Nanobody variants against ferrous iron transport protein A

The target is ferrous iron transport protein A from Micrococcales, or possibly one domain of it: MTLHESPVGASFRVTAVRLSAPAALRLSEMGIRLGTLAYVSQRAAFGGRVVAVAGSRFALDGGTAGLIDVEALAGRP

The starting nanobody (VHH) is: QVQLQESGGGLVEAGGSLRLSCLGSGLTGRNYAMGWFRQAPGKEREFVASISAFLGITNYADSVKGRFTISRDNAKNTVYLQMSSLKPEDTAVYYCAGYSIRTGMVWGQGTQVTVSS

A model of the two together, with the target as the first chain:
């Protein structure tokens, strides 16, 4: 499933980043890369998600969220 | 405070082209996701296009894919909507919108686009 389909409060692991290499690098610099553990903290505009990673929050638009594959984790808050 | 001002609306023939501009004041180097919505008379406001704050990723409503292009010039704090192959059903008031975690959604006043057959 993708991050776009993830509900608020869901914890997840990133399983793929299907963005261009420059975009994937910029996400990696923010801490969002293959294997990243994070959770969805709130909805953002344009069908987007705010993700919390390592104490920081990032608003990702719906298009970007649809290109990040995730697996849901048990024990989410 | 962030304020958005649309321009470039007007009357255009079907099949024609038009470019909308959205000037953002108070956006000073900010990571705003930007987008366009539209509202036809008697209908709900609908999403048209967006461009992400950080990555510049674009997204489009199916009804406008291949005909409309969103872009931004961060140096000018301006977002554009290039509309081509316009149809009468594209007639609407077009609203610019911006989003950040700090401010939430910010809306412009709207600009009328009328497509005649």

The site on the target takes in helical residues between Ala23 and Met30 and from Gly62 to Thr64, strand residues Gln42 to Ala45, Val50 and Arg57 to Leu60, and loop residues Leu19, Phe46 and Asp61. Numbering runs sequentially along each chain, without an antibody numbering scheme.

All structures and binding effects here are computed, and experiments might show something different. Each variant is compared with the parent sequence, meaning the best design so far. At the outset this is the starting nanobody, which the model cannot place reliably on the target.

The variant with F54D and I57W, both in CDR2, is predicted to bind more weakly. It trades an aromatic ring for a small acid and an aliphatic side chain for a bulky indole. Neither it nor the parent has a dependable pose, so contacts cannot explain the drop.

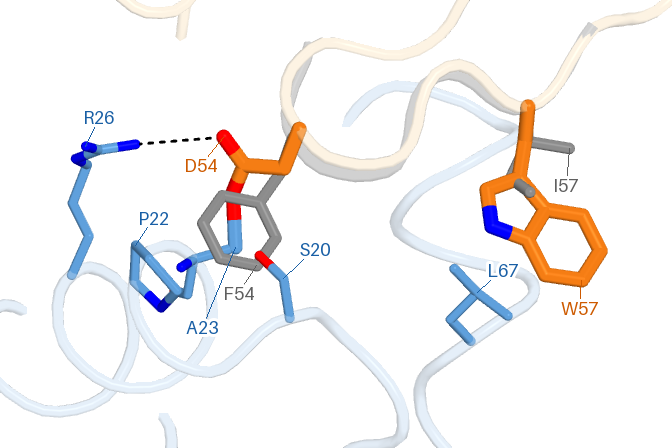
F54D and I57W near target Ala23, Arg26 and Leu67, with the old binder laid onto the new pose, old side chains gray, new ones orange and target residues blue. Each close-up shows one of several predicted models, with close polar atoms joined by dashes; some don't hold up in repeat predictions, and the text doesn't count them.

A33S in CDR1 with M105Y in CDR3 also gives weaker predicted binding. Both substitutions add a hydroxyl to a nonpolar position, but placement remains too uncertain to say what either meets.

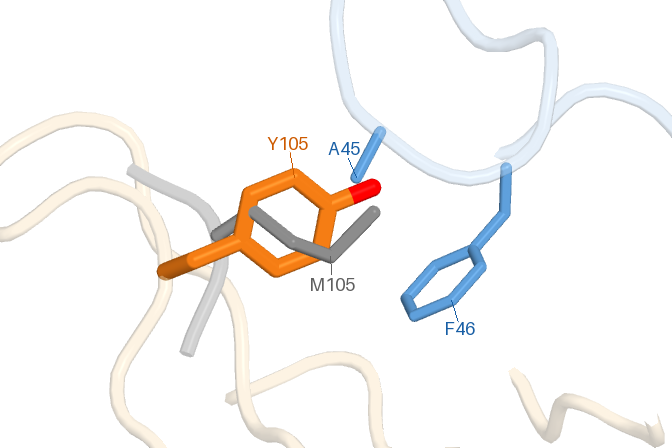
M105Y with target Ala45 and Phe46.

S50N in CDR2 with I101L in CDR3 leaves predicted binding about the same. A larger polar group and a rearranged aliphatic side chain bring no settled binding mode.

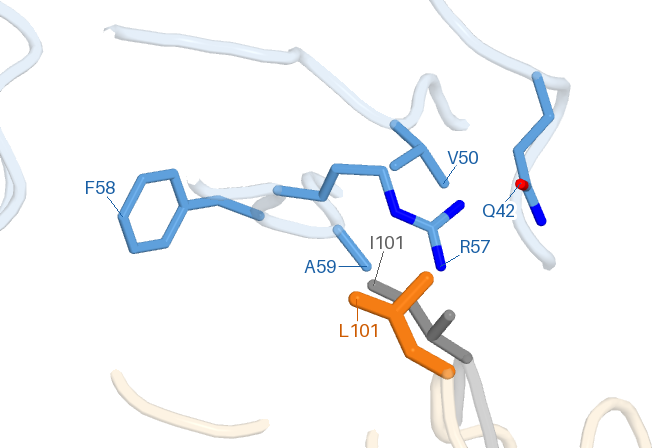
I101L with target Gln42, Val50, Arg57, Phe58 and Ala59.

With G35S in CDR1 and N59T in CDR2, the nanobody is predicted to bind more weakly. One position gains a side chain and the other loses its amide. The pose is still unresolved, and so is the cause.

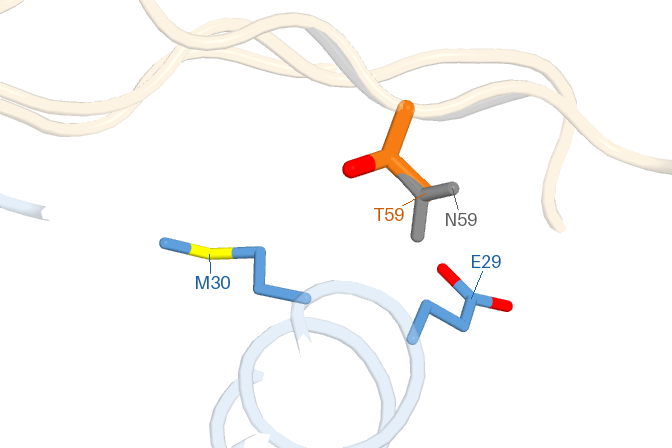
N59T near target Glu29 and Met30, with the old binder laid onto the new pose.

F54L with I57L makes little difference to predicted binding. Both CDR2 positions stay hydrophobic, and no reliable interface emerges.

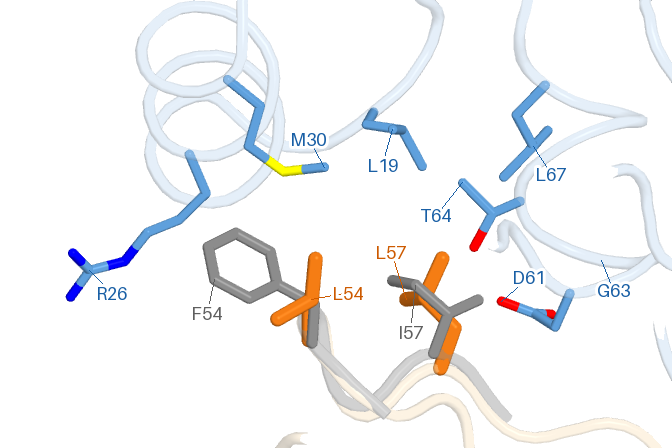
F54L and I57L with target Leu19, Arg26, Met30 and Thr64.

A33V with I101L is likewise predicted to bind about as well as the parent. The modest extra bulk in CDR1, paired with leucine in CDR3, leaves the orientation undetermined.

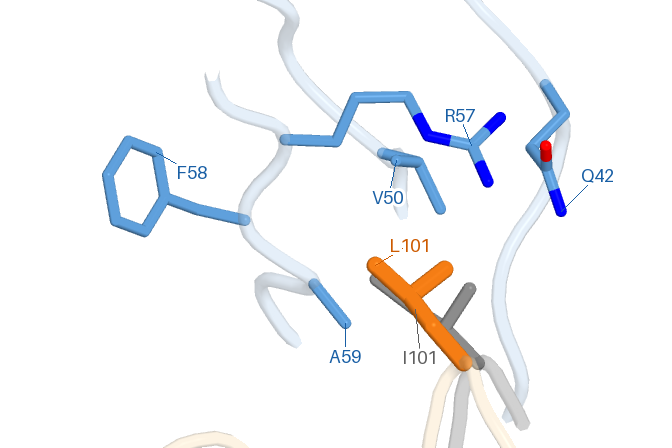
I101L with target Val50, Arg57, Phe58 and Ala59.

S50R on its own weakens predicted binding. A long, charged side chain may be hard to accommodate at this CDR2 position, though there is no trustworthy pose to test that idea. None of the substitutions so far is carried forward.

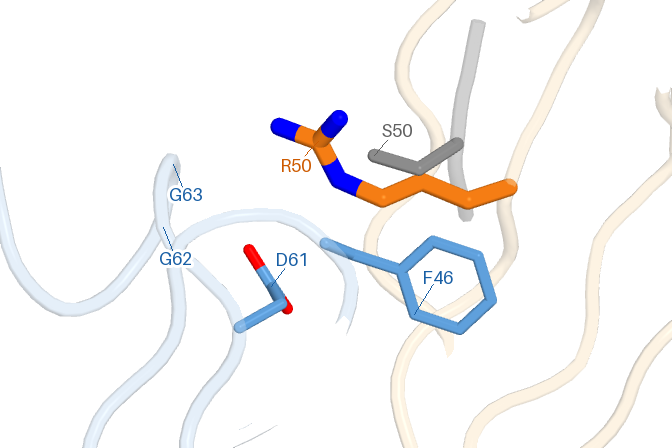
S50R with target Phe46, Asp61, Gly62 and Gly63.

The S50F and S52K variant is predicted to bind more weakly. Two small CDR2 serines give way to a ring and a long cation. Crowding is a possible reason, but the complex again cannot be placed with confidence.

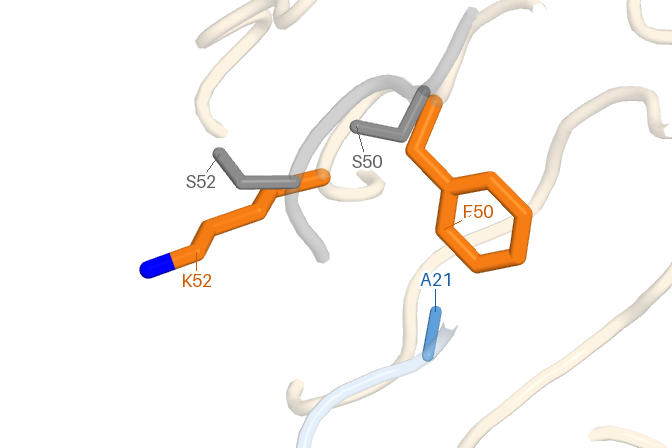
S50F and S52K near target Ala21, with the old binder laid onto the new pose.

A33I with F54Y is predicted to bind far more tightly, and a well-defined pose appears. Binder Ile33 rests against target Phe46, Ala59, Leu60 and Asp61. Binder Tyr54 lies against Arg26 and Met30 on a target helix and hydrogen bonds to Glu29. Isoleucine plausibly fills space that alanine or valine cannot, while tyrosine offers a hydroxyl that phenylalanine lacks. Their separate shares are unknown, and both enter the parent sequence.

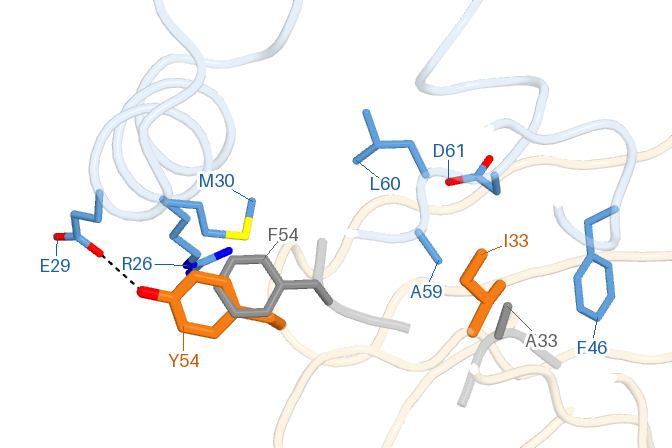
A33I and F54Y with target Arg26, Glu29, Met30, Phe46, Ala59, Leu60 and Asp61.

M105Q leaves predicted binding essentially unchanged. Binder Met105 touches target Ala45 and Phe46, whereas glutamine keeps only Ala45. The contact with the ring therefore seems dispensable from this position. The parent retains methionine.

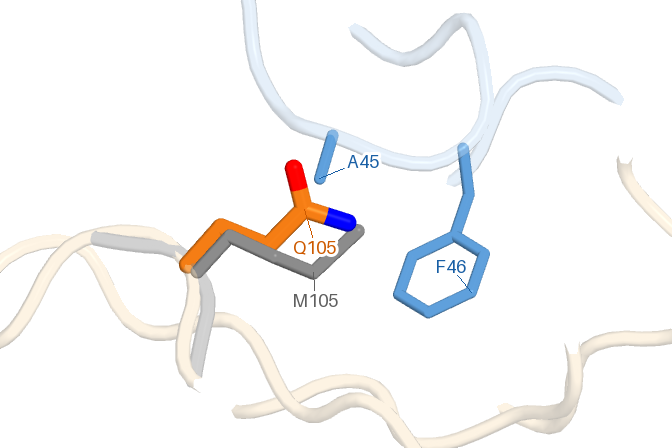
M105Q with target Ala45 and Phe46.

For G35F with Y99R, predicted binding is far weaker and the defined pose is lost. In the parent, binder Gly35 just grazes target Phe46, while Tyr99 in CDR3 covers target Ala44, Ala45, Phe46 and Ala59 and hydrogen bonds to the Arg43 backbone. A new ring at 35 could crowd Phe46, and arginine is probably a poor match for the nonpolar patch under the tyrosine. Either could account for the loss, and neither is kept.

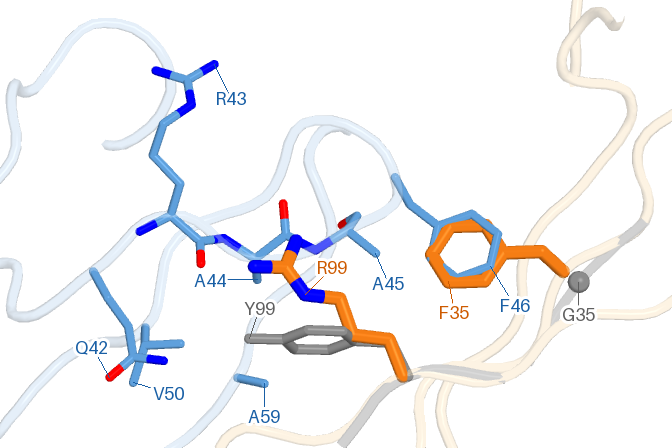
G35F and Y99R near target Arg43, Ala44, Ala45, Phe46 and Ala59, with the variant laid onto the earlier pose.

Y54F with M105F is predicted to bind more weakly and is set aside. Binder Phe54 still meets target Arg26 and Met30 but cannot hydrogen bond to Glu29. Binder Phe105 touches target Ala45 and Phe46 as methionine does, yet binder Tyr99 loses contact with Phe46. This fits a useful role for the hydroxyl at 54, although the added ring at 105 may also disturb its neighbor.

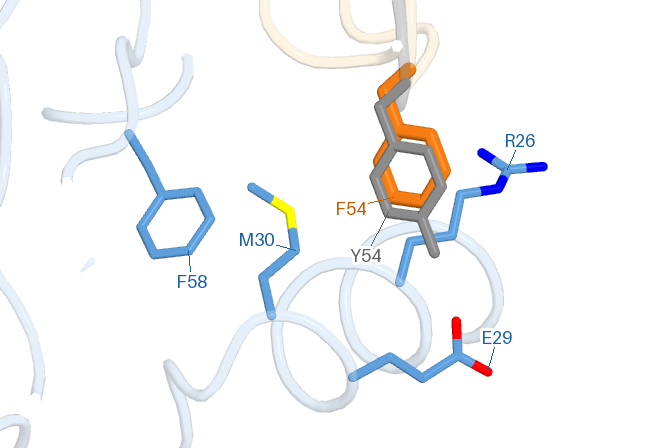
Y54F with target Arg26, Glu29, Met30 and Phe58.

Combining I57H and T58M in CDR2 gives tighter predicted binding, and this variant becomes the parent. Binder His57 keeps isoleucine's contacts with target Leu19 and Thr64 but drops Ala23. Neither threonine nor methionine at binder position 58 touches the target consistently. The contacts do not explain the gain.

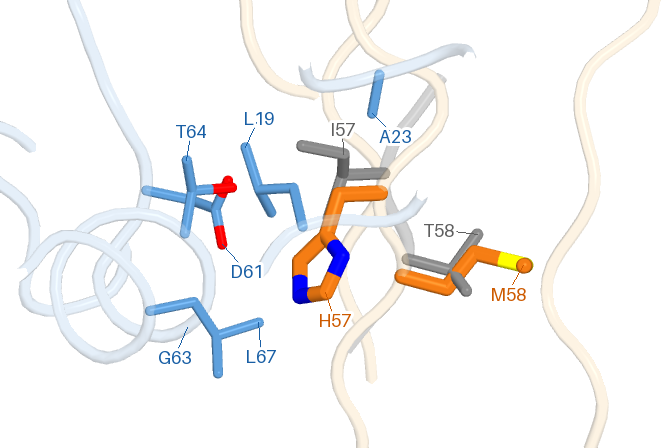
I57H and T58M with target Leu19, Ala23, Asp61 and Thr64.

The H57V and I101E variant is predicted to bind more tightly. Binder Val57 gives up target Leu19 and only brushes Asp61 and Thr64. Binder Glu101, like isoleucine, lies along target Val50, Arg57 and Phe58, but it replaces packing on Ala59 with a hydrogen bond to that residue's backbone. Glutamate may suit an exposed strand edge beside a positively charged arginine, though neither substitution is tested alone.

The surroundings shift too. Binder Leu55 reaches target Met30, and binder Tyr99 gains hydrogen bonds to target Gln42 and the Arg43 backbone, the latter seen in an earlier parent. Binder Asn31 loses its hydrogen bond to the target Arg57 backbone and its contact with Phe58, and binder Ile33 leaves target Ala59. Both substitutions are carried forward.

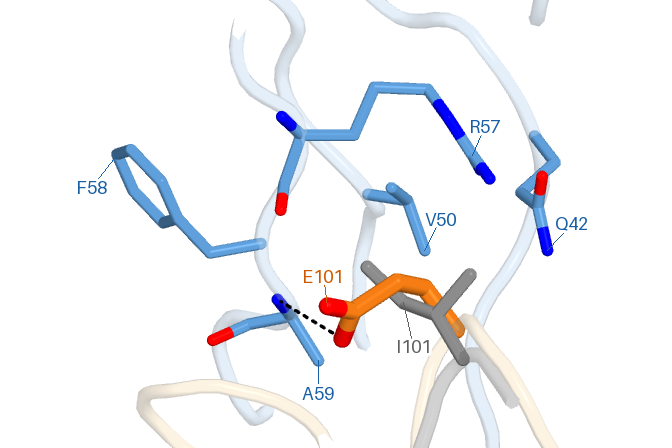
I101E with target Gln42, Val50, Arg57, Phe58 and Ala59.

G35A with L55Y is predicted to bind far more weakly, with no reliable pose remaining. In the parent, binder Leu55 nestles against Arg26, Leu27 and Met30 of the target helix, where a longer, rigid tyrosine may not fit. Even a methyl at binder position 35 might also obstruct target Phe46. Every variant replacing Gly35 fares worse, but each carries a second substitution. The parent stays as it is.

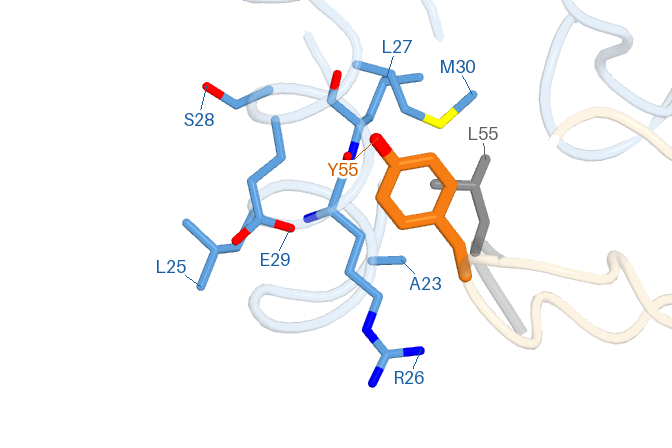
L55Y near target Ala23, Arg26, Leu27 and Met30, with the variant laid onto the earlier pose.

G29F in CDR1 with V57H makes predicted binding far weaker, and both are dropped. Binder position 29 has no steady target contact before or after, and binder His57 returns to target Leu19. Binder Ile33 gains target Ala59 and Leu60, but binder Asn31 loses its hydrogen bond to the Ala59 backbone, and binder Tyr54 loses its packing on target Arg26 and its bond to Glu29. Since histidine is tolerated in an earlier parent, a loop distorted by losing Gly29 is a plausible but unproven cause.

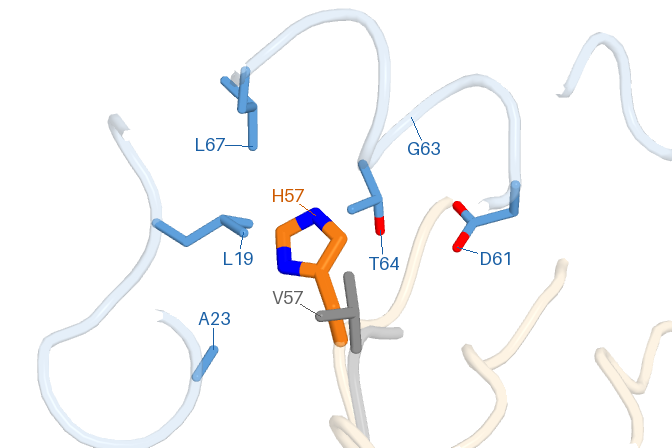
V57H with target Leu19, Ala23, Asp61 and Thr64.

With N59Q alone, the nanobody is predicted to bind more tightly. Binder Asn59 hydrogen bonds to target Asp61. Glutamine keeps that bond, settles against Asp61, Gly62 and Gly63, and adds a hydrogen bond to the Gly63 backbone. Its extra methylene probably lets the amide reach main chain that the glycines leave exposed. The substitution is kept.

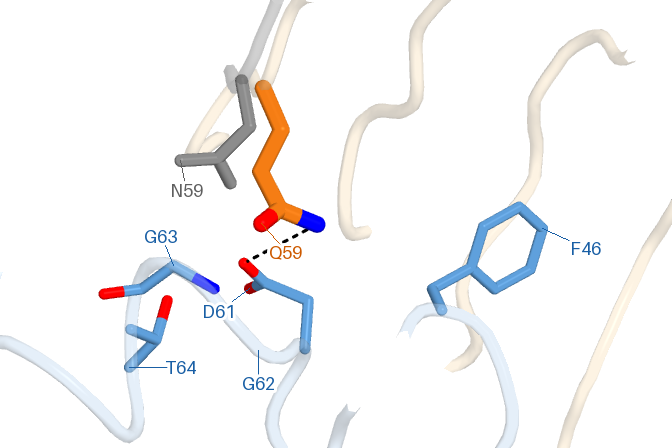
N59Q with target Phe46, Asp61, Gly62, Gly63 and Thr64.

The best design overall carries A33I, F54Y, I57V, T58M, N59Q and I101E. It has a confidently modelled interface and is predicted to bind far more tightly than the starting nanobody.

Its sequence is: QVQLQESGGGLVEAGGSLRLSCLGSGLTGRNYIMGWFRQAPGKEREFVASISAYLGVMQYADSVKGRFTISRDNAKNTVYLQMSSLKPEDTAVYYCAGYSERTGMVWGQGTQVTVSS

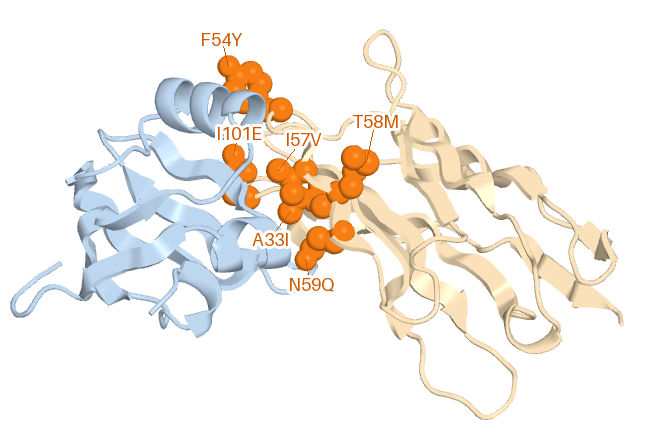
The whole final complex, with the target pale blue, the binder pale orange and side chains that differ from the start as orange spheres.

The predictions favor a binder that surrounds target Phe46 with mostly nonpolar side chains. Here these are Ile33, framework Phe37 and Phe47, Tyr99 and Met105, with a small Ser50 alongside. Position 105 also accepts glutamine. On the target helix bearing Arg26 and Met30, the favored pairing is an aliphatic Leu55 with Tyr54, whose hydroxyl can bond to Glu29 and whose backbone bonds to Arg26. Binder Arg30 adds contact with target Met30.

The favored polar groups reach exposed target backbone: binder Tyr99 to Arg43 as well as to Gln42, Asn31 and Glu101 to Ala59, and Gln59 to Gly63 as well as to Asp61. Close packing from binder position 57 appears unnecessary. The predictions argue against arginine at binder position 50 and, on the evidence of paired substitutions only, against replacing Gly29 or Gly35, removing the hydroxyl at 54, putting tyrosine at 55, or exchanging Tyr99 for arginine.